The target is a putative gamma-glutamylcyclotransferase from a Deltaproteobacteria bacterium.

Target sequence: MTGALFVYGTLMSEAVMRSLTGRGFPRRRATLLGYGCGVSDAGYPFITPRTGGHVEGLLVEGLDAESLRRLDRYEDEGRLYLRRSVEVLADGGRIACDTYVGNLAVLRPVATAG

Starting minibinder: MLEELEKKLEELKEERKALAKKVKKVDEDFGRRFYDGDEGAFIEFRDSEELTAKFPPFLRRKIYDFFIKYEVVLEEYKKAKAAQ

Predicted structure:
Amino acid sequence: MTGALFVYGTLMSEAVMRSLTGRGFPRRRATLLGYGCGVSDAGYPFITPRTGGHVEGLLVEGLDAESLRRLDRYEDEGRLYLRRSVEVLADGGRIACDTYVGNLAVLRPVATAG
Amino acid sequence: MLEELEKKLEELKEERKALAKKVKKVDEDFGRRFYDGDEGAFIEFRDSEELTAKFPPFLRRKIYDFFIKYEVVLEEYKKAKAAQ
């Protein structure tokens, strides 16, 4: 089973992805509509739903289950971030994937970007 | 430039020392290996759910970020040195 992930922060770095998962994955530019960016008080970026907003990032494809578990561990999925199904624009089409959305019940934002 | 990479490595040594104090408070054995630059320490941290679960989320992320940053700078340094 393989998955797809829209990334917008530290995971955009190929070096970060290889270090966390032990391998590389195909990547291409993508845009997530309906979300906006913010920064937590610890200095890490996050996104949340925002009408009229957009986030530029990368679509990462071919993720195996173990790689996703390692990424979930890095993102503290279920607490700091929540992995959610979304649709991104890539190569002129809409593609279903997951992304890490900030959990505002736990994260303390410093500022939000539109 | 080799000089700038050497400076970055020196700064990373100081960052490693400061971070290691916090890491040792959570797991002394891993913290010692982290401080010493043990080659297998990151692989163990990355691959062990038991070990990583011991750490608070933001300290856990600082450990990941340090290892990754260090690997990048070290690789750049090795390439620059070899080109001499």

All structures and binding outcomes here are predictions from modelled interfaces, not measurements.

The first candidate swaps Y to F at position 64 and V to I at position 72. Binder Y64 rests against target L20 and Y74, while V72 grazes A15. Compared with the starting binder, it shows a predicted gain in affinity and becomes the working design. F64 keeps the same partners and I72 settles onto A15. This greasy patch probably suits the extra nonpolar surface, though either swap could be responsible.

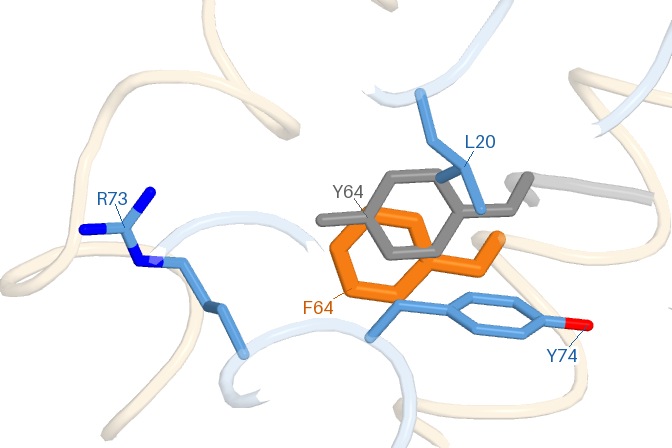
Y to F at position 64 near target L20, R73 and Y74, with the old side chain gray, the new one orange and target residues blue. Each close-up shows one of several predicted models, with close polar atoms joined by dashes; the discussion ignores those that don't recur across predictions.

Next comes E to D at position 49, where the glutamate hardly reaches target R73. After this swap, the binder is predicted to bind tighter, and D49 is kept. It forms a salt bridge with R73, presumably because the shorter side chain places its charge better.

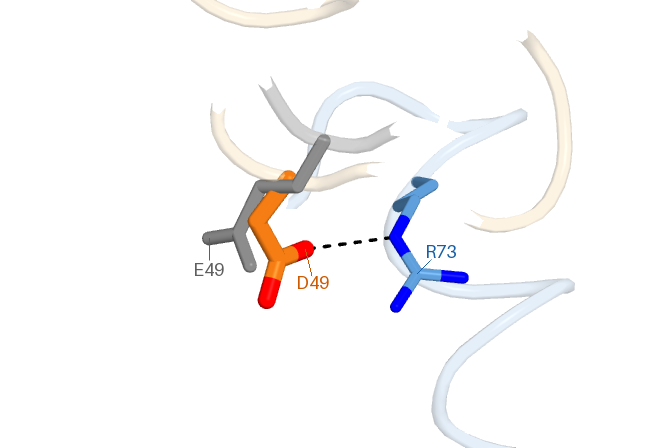
E to D at position 49, with target R73.

The next candidate swaps D to N at position 49 and F to L at position 58. Binder D49 pairs with target R73, and F58 lies against A42, Y44, L80 and L107. According to the prediction, it is no better or worse at holding the target, so the working design stands. N49 hydrogen-bonds to R73, and L58 retains only A42 and Y44. A new contact between binder P57 and target V106 may offset the losses.

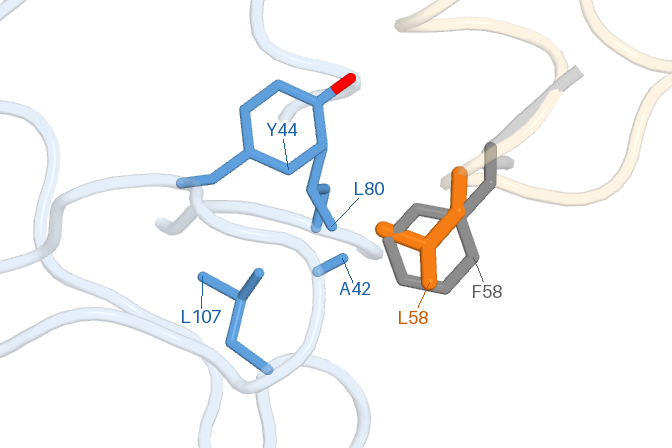
F to L at position 58, with target A42, Y44, L80 and L107.

I to K at position 43 comes with R to L at position 46. Binder I43 has no lasting contact. R46 hydrogen-bonds to the backbone of target S19, touches L20 and sits near the like-charged R70. Against the working design, the candidate shows a computed gain in affinity, and both swaps stay. L46 packs against L20 and R70 and retains a backbone hydrogen bond to R73. Replacing repulsion with packing may help, although K43 brings its own positive charge near R70.

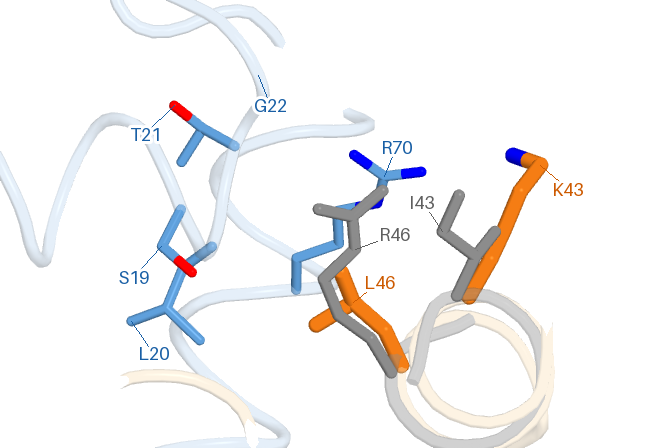
R to L at position 46 and I to K at position 43, with target S19, L20, T21, G22 and R70.

D to P at position 47 is paired with F to K at position 64. Binder D47 forms a salt bridge with target R70, near E66, and F64 contacts L20, R73 and Y74. After these swaps, the binder is expected to bind far more loosely, and both are dropped. P47 loses the bridge, K64 reaches Y74 and the R73 backbone but leaves L20, and binder L46 loses its packing. Proline may distort the helix, and lysine probably suits the nonpolar patch poorly.

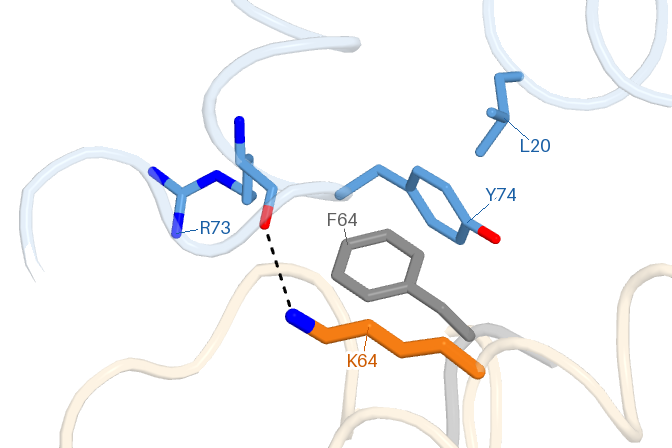
F to K at position 64, with target L20, R73 and Y74.

The following swap is P to D at position 57, where proline rests on target R79 and L80. The prediction makes this binder worse at holding the target, so proline stays. D57 gains a salt bridge with R79 but lies near the acidic D76, and binder F55 loses its backbone hydrogen bond to R79. Repulsion and the loss of proline's rigidity may outweigh the new bridge.

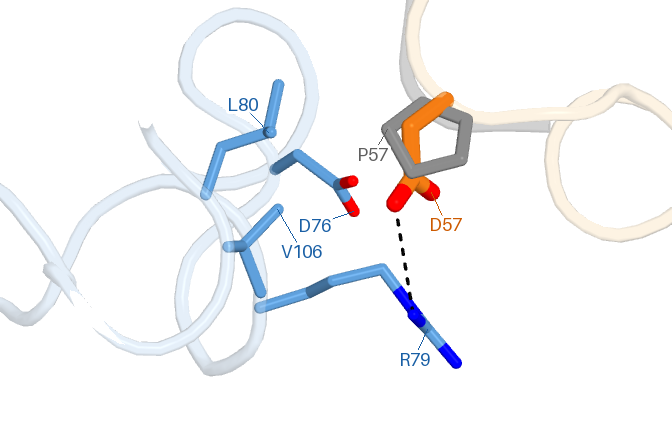
P to D at position 57, with target D76, R79, L80 and V106.

Another candidate swaps P to L at position 56 and I to T at position 72. Binder P56 skims target R79, and I72 sits on A15. Relative to the working design, it shows a large predicted loss of affinity and is set aside. L56 makes no stable contact, and T72 only brushes A15 and S19. Lost nonpolar packing, a floppier loop or both could be the cause.

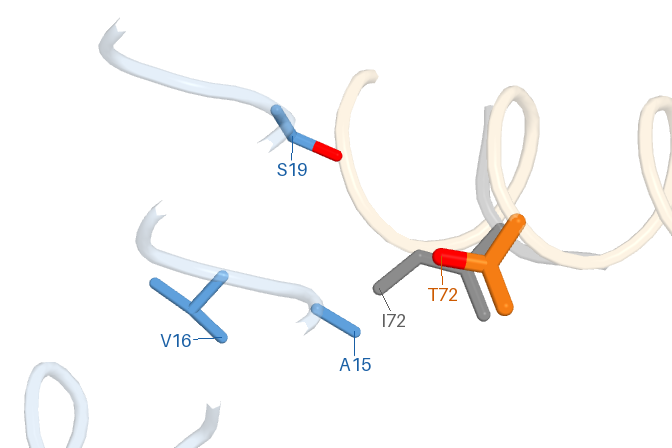
I to T at position 72, with target A15, V16 and S19.

A to S at position 53 accompanies R to K at position 60. Binder A53 has no regular partner, while R60 engages target R73 and forms a salt bridge with D76, near the positive R79. After the swaps, the binder is predicted to bind tighter and becomes the working design. K60 preserves the bridge and the R73 contacts, and S53 just reaches R79. These small differences do not explain the gain.

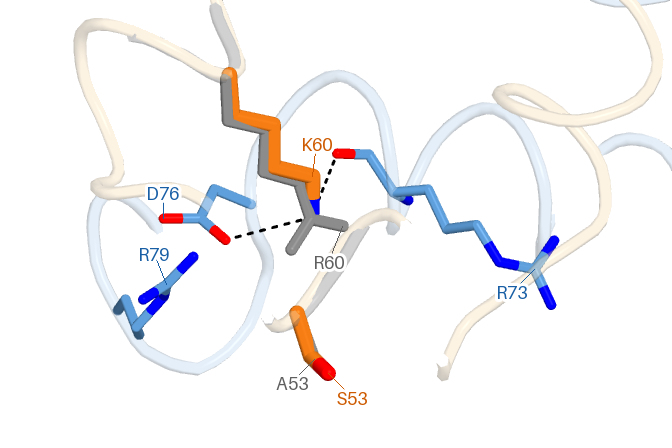
R to K at position 60 and A to S at position 53, with target R73, D76 and R79.

Next are F to I at position 64 and E to L at position 71. Binder F64 spans target L20, R73 and Y74, and E71 hydrogen-bonds to S19. According to the prediction, the pair makes the binder much worse at holding the target, and neither is kept. I64 touches only Y74, and L71 loses contact. Isoleucine seems unable to cover the ring's footprint, and leucine's side chain cannot hydrogen-bond.

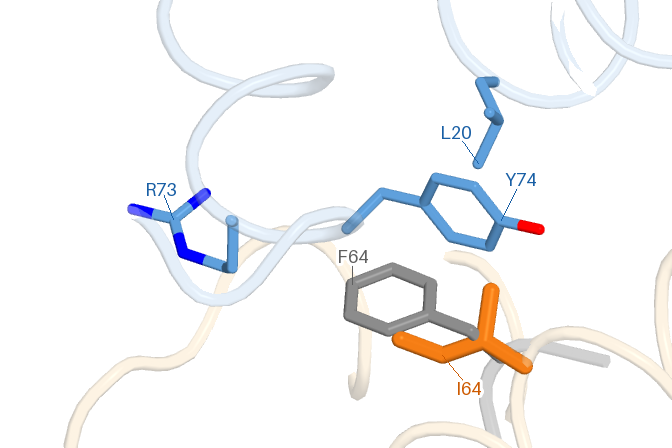
F to I at position 64, with target L20, R73 and Y74.

D to Y at position 47 is tried with I to V at position 68. Binder D47 pairs with target R70, and I68 nestles against V16, S19, L20 and Y74. Compared with the working design, this candidate shows a modelled loss of affinity and is dropped. Y47 packs against R70 and hydrogen-bonds to it, but without a charge pair, while the shorter V68 misses Y74. Either loss could matter.

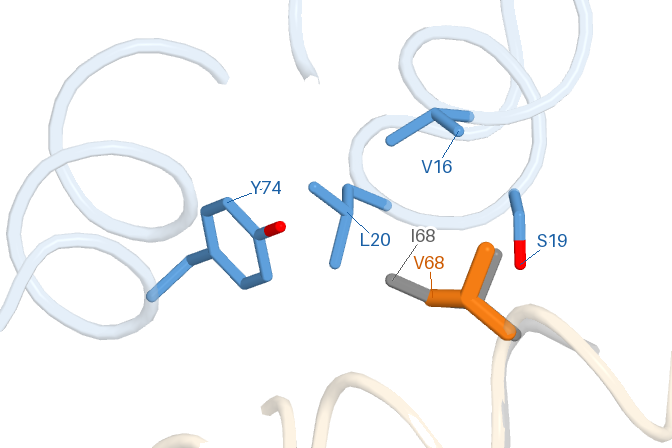
I to V at position 68, with target V16, S19, L20 and Y74.

The next swaps are F to Y at position 42 and E to D at position 71. Binder F42 lightly touches target S19 and L20, while E71 lies against S19 and hydrogen-bonds to it. With these swaps, the binder is expected to bind tighter, and both carry forward. Y42 hydrogen-bonds to the side chain and backbone of S19, D71 keeps its bond, and binder I72 now reaches V16. The added hydroxyl is a plausible contributor, though it is not tested alone.

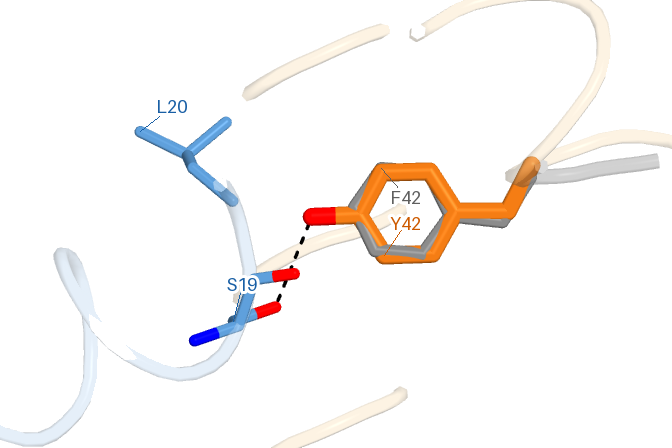
F to Y at position 42, with target S19 and L20.

F to Y at position 58 alters the ring lying against target A42, Y44, L80 and L107. The prediction leaves the binder about as good at holding the target, so F58 remains. Y58 has the same partners, suggesting that the hydroxyl is tolerated but adds little.

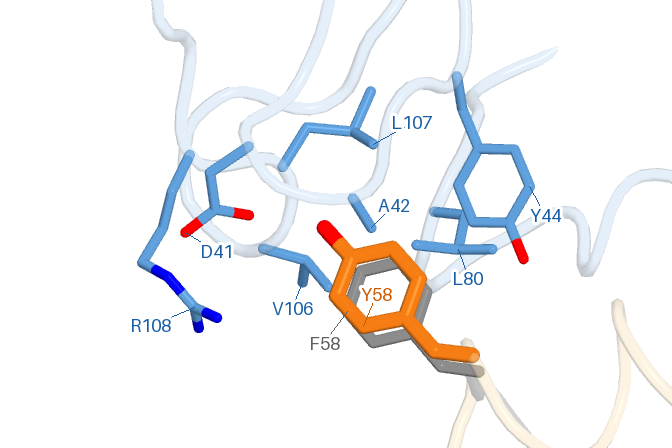
F to Y at position 58, with target D41, A42, Y44, L80, V106, L107 and R108.

One candidate combines D to Y at position 47 with T to Q at position 52. Binder D47 forms its salt bridge with target R70, and T52 rests on R73. Against the working design, it shows a large computed loss of affinity and is discarded. Y47 merely packs against R70, Q52 scarcely meets R73, and binder L46 and K60 also lose contacts with R73. Loosening the hold on both arginines probably accounts for the drop.

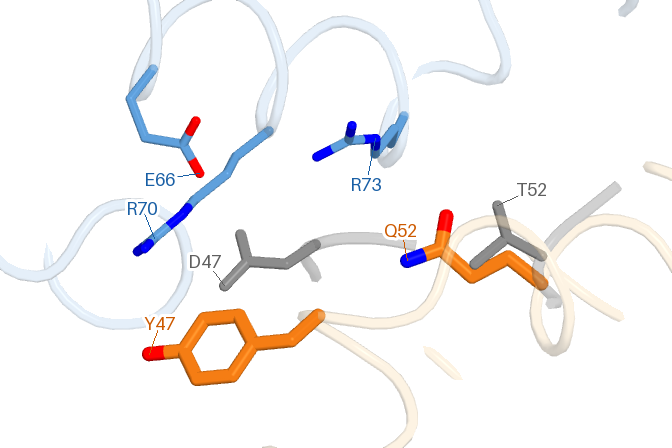
D to Y at position 47 and T to Q at position 52, with target E66, R70 and R73.

F to L at position 55 comes with R to F at position 61. The backbone of binder F55 hydrogen-bonds to target R79. R61 lies against Y44 and Y74, hydrogen-bonds to Y74 and forms a salt bridge with E75. After these swaps, the binder is predicted to bind more loosely, and neither stays. L55 keeps the backbone bond, and F61 packs against Y44, E75, D76, L80 and Y81. That broad packing may not repay the lost polar bonds, though L55 could share the blame.

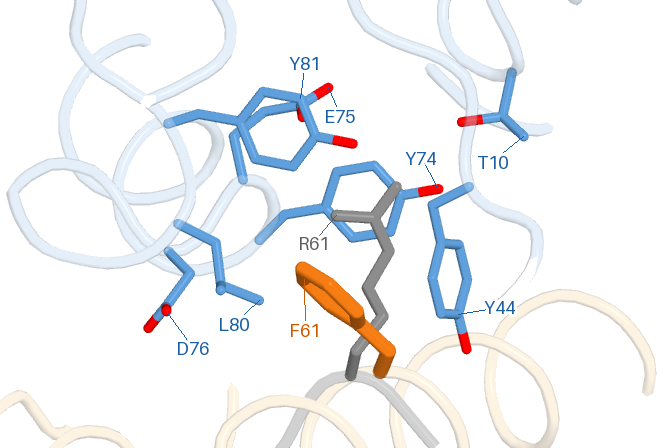
R to F at position 61, with target T10, Y44, Y74, E75, D76, L80 and Y81.

S to T at position 48 is paired with I to Q at position 68. Binder S48 grazes target R73, and I68 contacts V16, L20 and Y74. According to the prediction, the binder becomes much worse at holding the target, so the working design stands. T48 still only grazes R73, while Q68 retains V16 alone. A polar amide in this hydrophobic cluster is the likelier culprit.

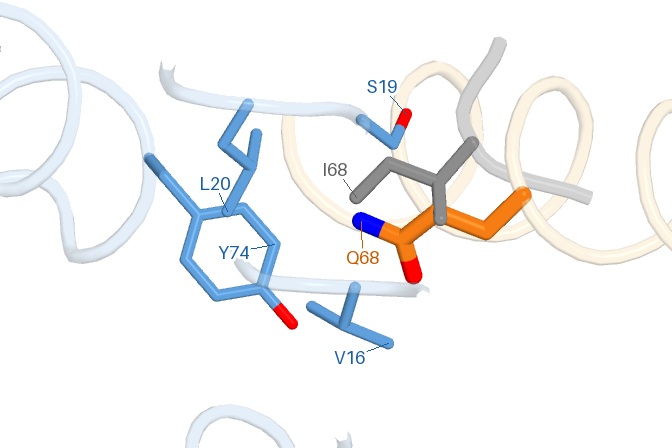
I to Q at position 68, with target V16, S19, L20 and Y74.

Then come F to I at position 55 and F to L at position 58. Binder F55 bonds to target R79 through its backbone, and F58 covers A42, Y44, L80 and L107. Compared with the working design, the candidate shows a predicted loss of affinity and is dropped. I55 keeps the bond, but L58 loses L80 and L107. Since L58 appeared earlier without a net cost, the branched I55 may contribute, perhaps by reshaping the loop.

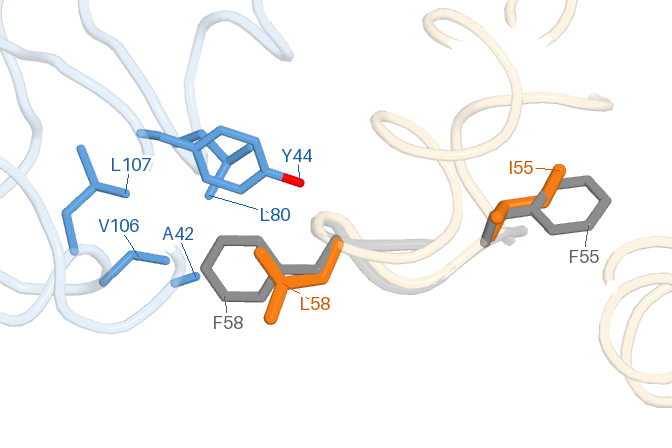
F to L at position 58 and F to I at position 55, with target A42, Y44, L80, V106 and L107.

M to S at position 1 and K to A at position 7 replace binder residues with no lasting target contact. After these swaps, the binder is expected to bind about as before, and they are not adopted. The new residues also stay clear of the target, which probably explains the result.

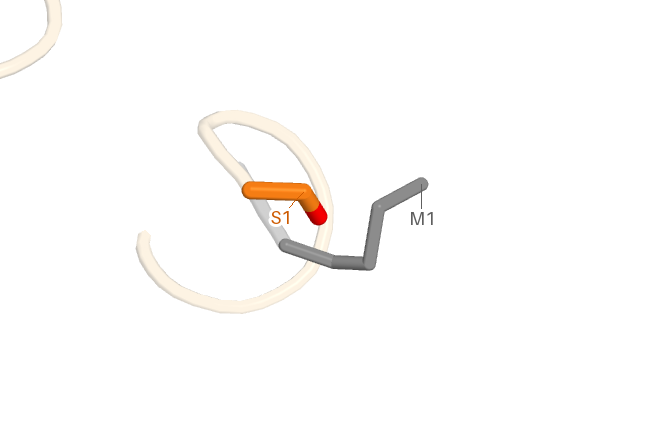
M to S at position 1, with no target residue close enough to draw.

E to K at position 14 and K to A at position 79 also replace binder residues without a stable target partner. The prediction makes the binder no better or worse at holding the target, and the working design is unchanged. Neither replacement engages the target, so these charges seem to matter little.

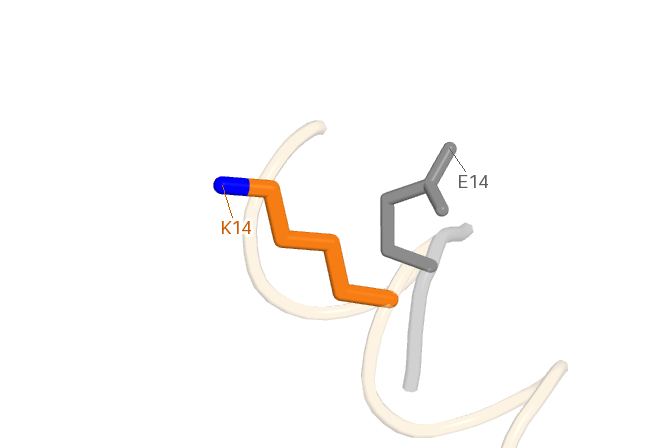
E to K at position 14, with no target residue near enough to draw.

The best design overall is the one reached with the swaps at positions 42 and 71. It differs from the start by Y42, K43, L46, D49, S53, K60, F64, D71 and I72. Its interface is modelled with confidence, and it is predicted to bind far better than the starting binder.

Final sequence: MLEELEKKLEELKEERKALAKKVKKVDEDFGRRFYDGDEGAYKEFLDSDELTSKFPPFLKRKIFDFFIKYDIVLEEYKKAKAAQ

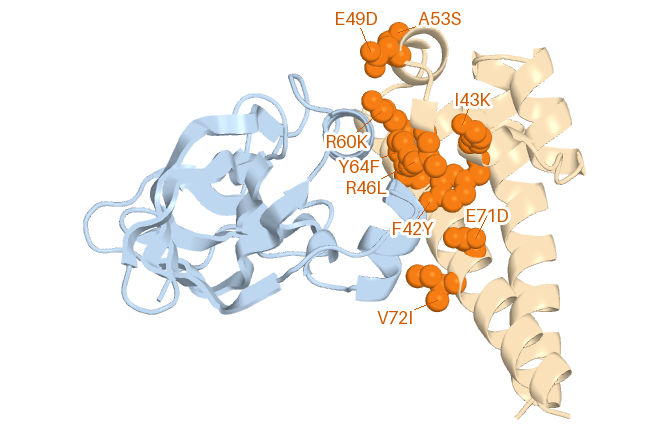
The final complex, with the target pale blue, the binder pale orange and side chains that differ from the start as orange spheres.

The predictions favor nonpolar cover for target A15, V16, L20 and Y74, supplied by binder L46, an aromatic ring at 64 and isoleucines at 68 and 72. Binder F58 covers the patch around target Y44 and L80, where tyrosine does about as well. Target S19 suits hydrogen-bonding partners such as binder Y42 and D71. The favored charge pairs put binder D47 and D49 against target R70 and R73, and binder K60 and R61 against target D76 and E75.

The predictions disfavor aspartate in place of binder P57. With less certainty, because the swaps come in pairs, they also disfavor smaller or polar residues in place of binder F64, I68 and I72, removing the charge at 47 or 61, and replacing F55 or P56 in the loop.